A tryptophan on one of the target's helices marks this site on a DUF6876 domain-containing protein from an unclassified Pedobacter. The same helix offers a tyrosine, an alanine and an aspartate, and nearby loops add prolines and another tyrosine. The structures and changes in binding described here all come from computation, with no experimental measurement.

Target sequence: MQTYSNLNDHLHQFCGTVNYYKHPLGYHYTDGVQHVASRYGTYWLLADIGAYIRQNPKLKQNYSFISWTLKRCNGKGGVPGDSFTLTAEDGNYNKLFETIIPYSDFPADQLSLCFEAGVLLLPSEH

Starting minibinder, 63 residues: DDPDAEIIKSLVKQLKNAKKKGKSKSVLDHILDNLIAVIKNLSESIRKEFSSVLKKAEELAKQ

Co-folded model of the target and the binder:
Amino acid sequence: MQTYSNLNDHLHQFCGTVNYYKHPLGYHYTDGVQHVASRYGTYWLLADIGAYIRQNPKLKQNYSFISWTLKRCNGKGGVPGDSFTLTAEDGNYNKLFETIIPYSDFPADQLSLCFEAGVLLLPSEH
Amino acid sequence: DDPDAEIIKSLVKQLKNAKKKGKSKSVLDHILDNLIAVIKNLSESIRKEFSSVLKKAEELAKQ
Repeated sequence: MQTYSNLNDHLHQFCGTVNYYKHPLGYHYTDGVQHVASRYGTYWLLADIGAYIRQNPKLKQNYSFISWTLKRCNGKGGVPGDSFTLTAEDGNYNKLFETIIPYSDFPADQLSLCFEAGVLLLPSEH
Repeated sequence: DDPDAEIIKSLVKQLKNAKKKGKSKSVLDHILDNLIAVIKNLSESIRKEFSSVLKKAEELAKQ
């Protein structure tokens, strides 16, 4: 089931945040990120990002800004798959980390989030 | 709703869906590890609230 190619194109109403929500894995996230997680079922992504940062403290220590992009992989016969790449980049488009998410029911082909100063936010909220 | 409850419910749903789709033990274990990490970092009183959920998730992942 596919509704959107890039979910960020439908999130521009989130241009700042009123609330900061504490994630159990030691960071905060914005109203826009909370909306995406609740509406489109991406709390697993928030957990994965948190786990990667905790396991790789150099990401937080060495980089003041990290862009996280989730992108759907192609399935067999051109049908969209249920696996994704998750890529971390710095603010200069250098790839810091990339991994395969072997399964998610996320309904779009792409989502980008920013991590800055311990806060996970939408690009439109930056 | 309680944000911690939403996080846990979402992770449990992902675990159930992955198992239903026949995903590997390593995929199930990854989701379970994230669920454990989230629950482990809650306050003690909140963490006790989800102890039953964690036990059920552990059983689900062991199959």

The binder's first helix lays I7 against target P24 and Y43, and L11 and Q14 against the tryptophan, W44. Its second helix hydrogen bonds to target D48 through H30 and N34, and sets V38 against target P24.

The first step changes V to Y at position 27, in the binder's second helix, and predicted affinity increases. Both side chains rest on target P102, but an aromatic ring probably gives the proline a broader face to lie against. This variant becomes the running best.

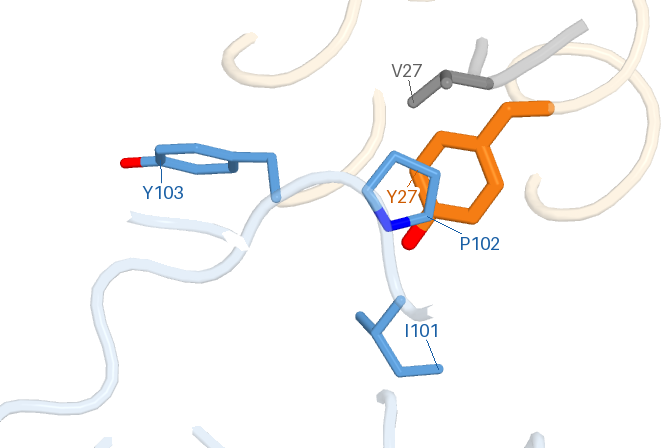
V to Y at position 27, with the old side chain gray, the new one orange, and target I101, P102 and Y103 blue. Here and below, any dashes link polar atoms that lie close in one sampled model; the text counts only contacts that most of the models share.

Changing H to L at position 30 weakens the modelled interaction. Histidine hydrogen bonds to target D48 and leans on target Y52, whereas leucine only grazes them. A hydrocarbon side chain cannot partner the carboxylate, which likely explains the loss. Histidine stays.

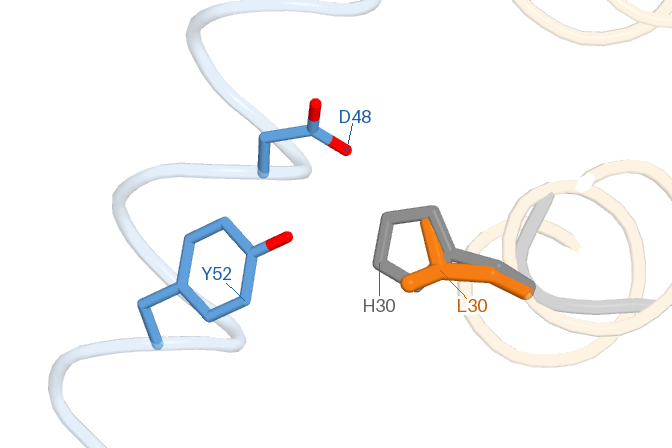
H to L at position 30, beside target D48 and Y52.

Further along the second helix, V to Y at position 38 brings a large predicted loss. Valine fits against target P24 and L25; tyrosine meets target H23 and P24 instead, and binder I7 loses its contact with that proline. The ring seems too bulky here and is not kept.

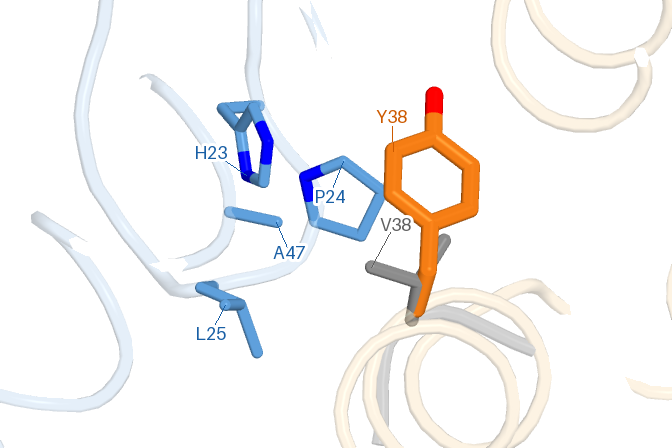
V to Y at position 38, near target H23, P24, L25 and A47.

The next step combines I to K at position 7, Q to Y at position 14 and Y to M at position 27, and predicted affinity decreases sharply. The original residues touch target P24, Y43, W44, P102 and Y103. The variant cannot be placed reliably, so its contacts offer no explanation, and the running best stands.

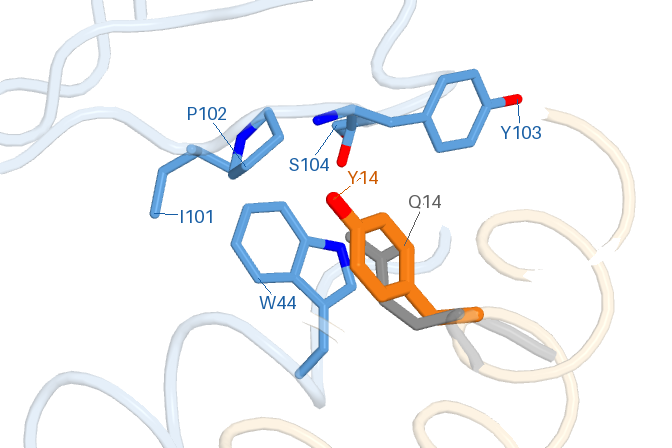
Q to Y at position 14, with the variant overlaid on the earlier design's pose near target W44 and Y103.

With Q to E at position 14, Y to G at position 27 and L to H at position 42, the modelled interaction gets much weaker. Glutamate loses glutamine's hydrogen bond to the target Y103 backbone and brings a negative charge near target D105. Glycine nearly abandons target P102, while histidine still meets target P24. Repulsion and lost packing may both contribute, and none of the three is kept.

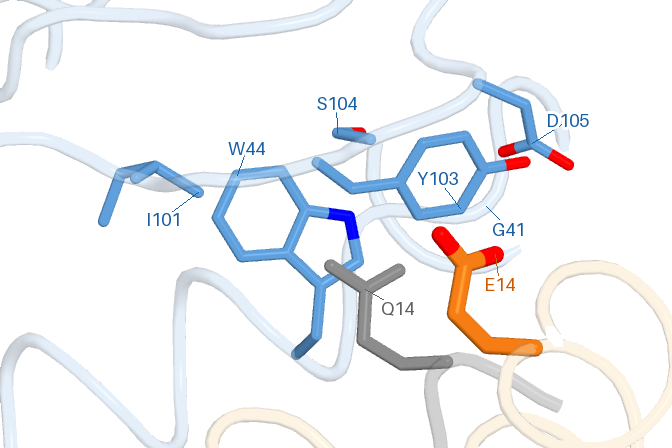
Q to E at position 14, near target W44, Y103 and D105.

Changing S to G at position 10, Q to H at position 14 and S to A at position 51 yields a predicted gain. Histidine keeps the contact with target W44 and trades a backbone hydrogen bond for packing against target Y103 and S104. Glycine gives up serine's bonds to the backbone of target Y43 and W44, and position 51 makes no lasting contact. The histidine's wider contact is a plausible cause, though not isolated. All three substitutions carry forward.

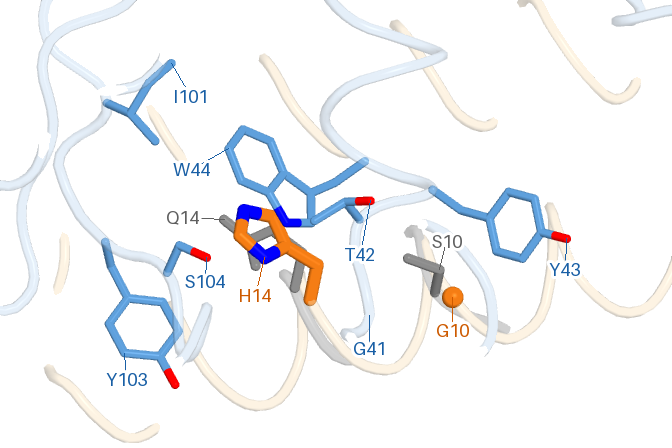
Q to H at position 14 and S to G at position 10, with target Y43, W44, Y103 and S104.

Next come L to A at position 11, K to N at position 21 and Y to Q at position 27, and predicted affinity falls steeply. Alanine no longer reaches target W44 and A47. Asparagine loses lysine's salt bridge to target D82 and most of its contact with target Y103. New polar contacts, including one from glutamine to the target P102 backbone, apparently cannot make up for these losses. The set is discarded.

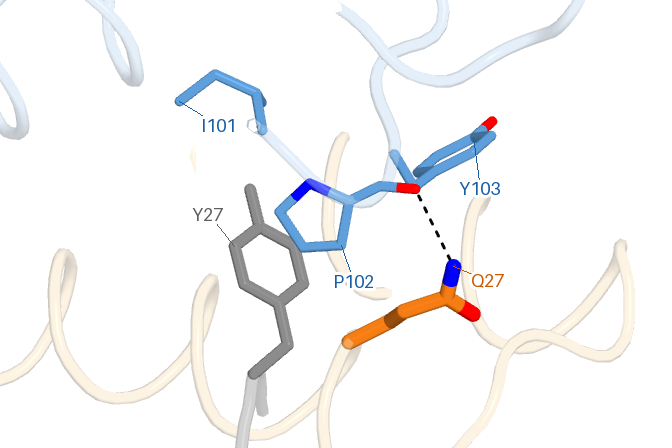
Y to Q at position 27, beside target I101, P102 and Y103.

Combining D to S at position 1, Y to V at position 27 and K to A at position 62 leaves predicted affinity about the same. Neither chain end engages the target steadily, and valine still lies on target P102. Tyrosine's earlier advantage may therefore depend on the surrounding sequence. The running best keeps Y27 and its original ends.

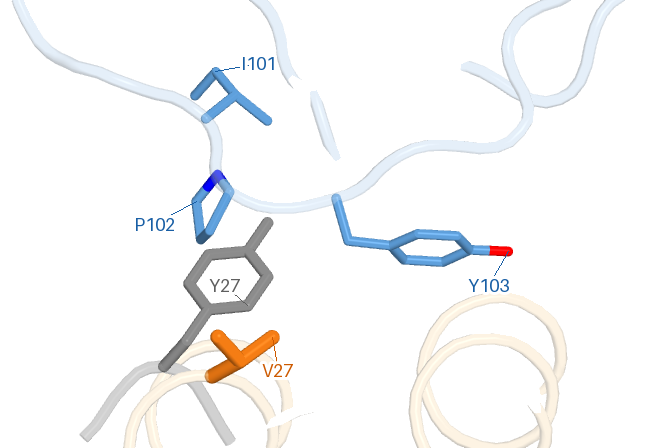
Y to V at position 27, beside target I101, P102 and Y103.

A step with E to K at position 6, H to Q at position 14 and Y to V at position 27 gives a predicted loss. Lysine touches target Y43 but lacks glutamate's hydrogen bonds to it and to target S38. Glutamine regains its backbone bond but loses histidine's packing on target Y103 and S104. Since valine is tolerated in the previous step, positions 6 and 14 are the likelier causes. Nothing carries forward.

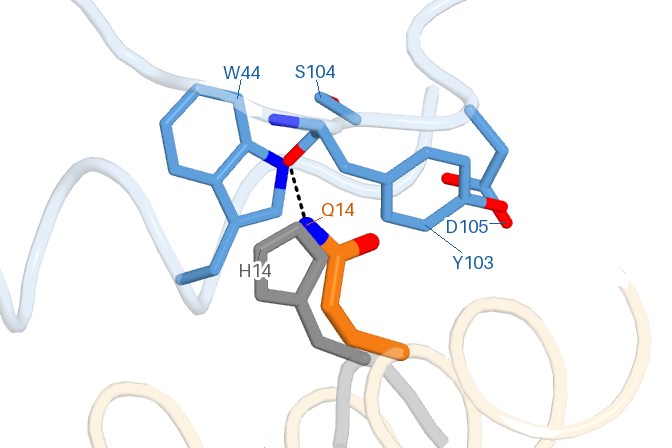
H to Q at position 14, near target W44, Y103, S104 and D105.

After L to F at position 11, K to P at position 13 and N to M at position 41, the modelled interaction is weaker. Phenylalanine keeps target A47 but loses target W44, and methionine meets target P24 much as asparagine does. Proline, lacking a backbone NH, may also distort the binder's first helix. These effects cannot be separated, and the variant is set aside.

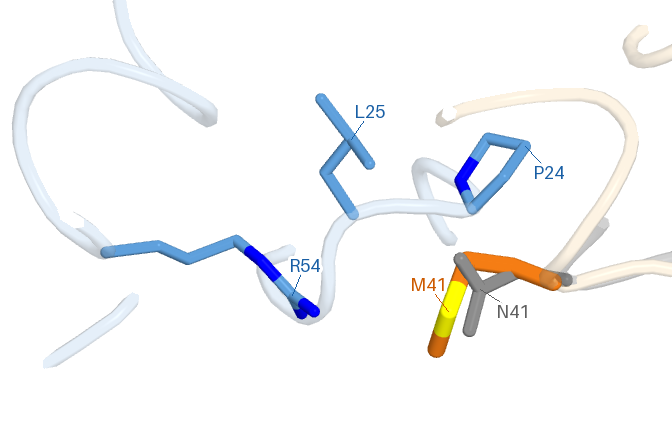
N to M at position 41, near target P24, L25 and R54.

With E to D at position 6, D to Q at position 29 and K to D at position 40, predicted affinity increases. The shorter aspartate at position 6 still touches target Y43 but loses glutamate's hydrogen bonds, and the other two positions have no stable target partner. The contacts do not explain this gain. All three substitutions join the running best.

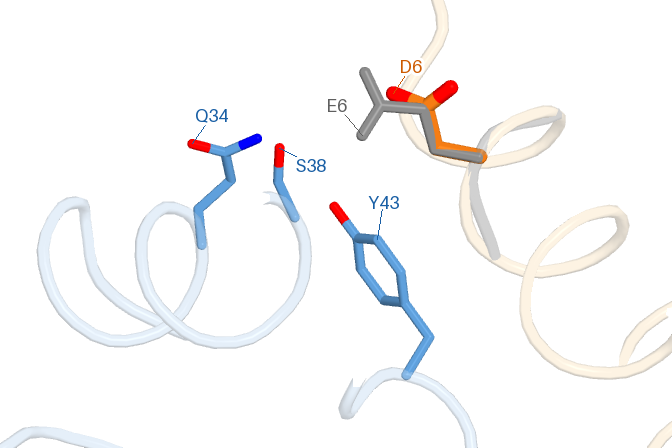
E to D at position 6, near target Q34, S38 and Y43.

Changing V to F at position 38 makes the modelled interaction far weaker. Like tyrosine, phenylalanine exchanges target L25 for target H23, and binder I7 again parts from target P24. The shared result points to ring bulk, rather than tyrosine's hydroxyl, as the problem. Valine remains.

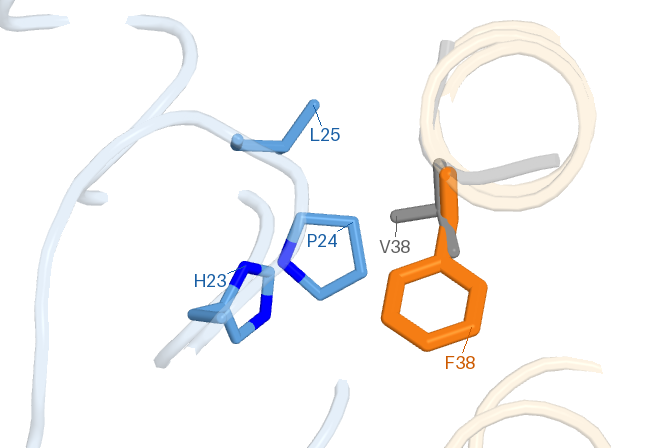
V to F at position 38, beside target H23, P24 and L25.

Near the start of the first helix, D to P at position 4 produces no clear predicted change. Aspartate only brushes target K22 and P24, so little is lost when proline makes no lasting contact. Helices also often tolerate proline in their first turn. The running best is unchanged.

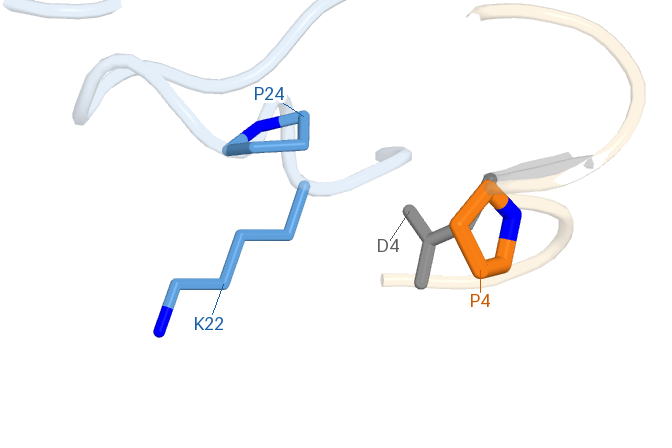
D to P at position 4, near target K22 and P24.

With K to M at position 21, predicted affinity holds about level. Both residues lie against target Y103, suggesting that a long aliphatic stretch serves here with or without a charge. Lysine is retained.

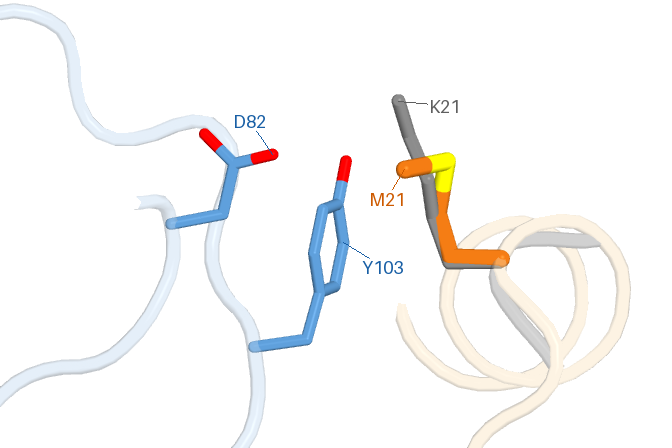
K to M at position 21, near target D82 and Y103.

The substitution of D to G at position 4 leaves the modelled interaction much as it is. Glycine, like proline, drops only marginal contacts, consistent with a position that contributes little. Aspartate stays.

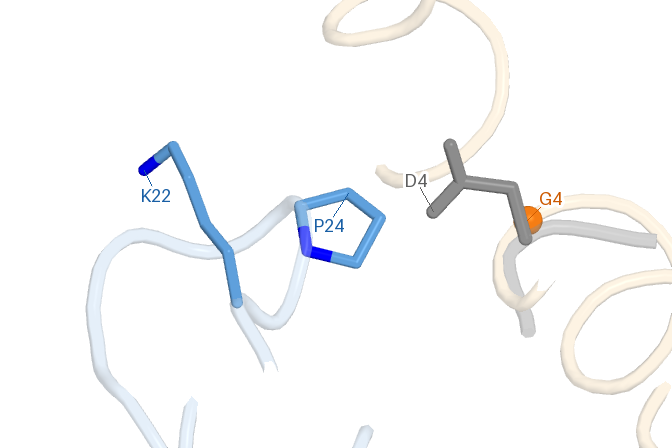
D to G at position 4, near target K22 and P24.

Changing I to N at position 7 brings neither a clear predicted gain nor a loss. Asparagine keeps target Y43 and replaces packing on target P24 with hydrogen bonds to target H23 and Y29. The trade appears roughly even, and the running best keeps isoleucine.

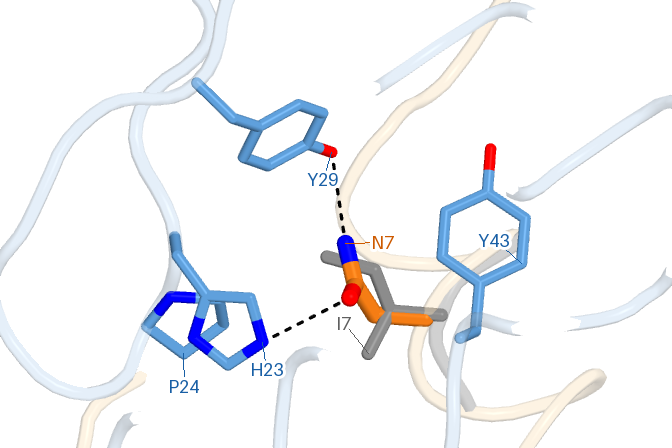
I to N at position 7, among target H23, P24, Y29 and Y43.

The best design overall differs from the start by carrying D6, G10, H14, Y27, Q29, D40 and A51. Its predicted gain over the starting design is large, and its interface is modelled with confidence.

Final sequence: DDPDADIIKGLVKHLKNAKKKGKSKSYLQHILDNLIAVIDNLSESIRKEFASVLKKAEELAKQ

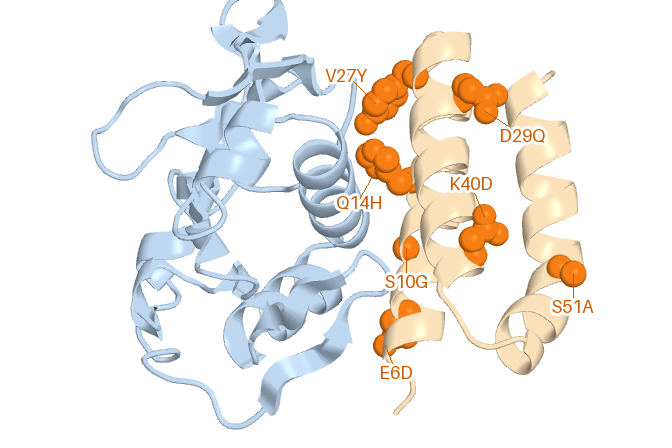
The final complex, with the target pale blue, the binder pale orange, and side chains that differ from the start as orange spheres.

For this target, the predictions favor two helices that combine well-sized packing groups with polar partners for target D48. On the binder's first helix, they favor leucine at position 11 against target W44 and A47, and histidine at 14 across target W44, Y103 and S104, although both preferences come from combined substitutions. Position 7 accepts isoleucine or a hydrogen-bonding asparagine, and position 21 accepts the long chain of lysine or methionine.

On the second helix, they favor histidine at 30, which shares target D48 with the unvaried binder N34, and a compact valine at 38 against target P24 and L25. Position 27 does best covering target P102, with tyrosine ahead of valine in one sequence context. The clearest things to avoid are an aromatic ring at 38 and leucine at 30. With less certainty, the predictions also argue against a negative charge at 14, shrinking the side chain at 11, glycine at 27, and proline in the middle of the first helix.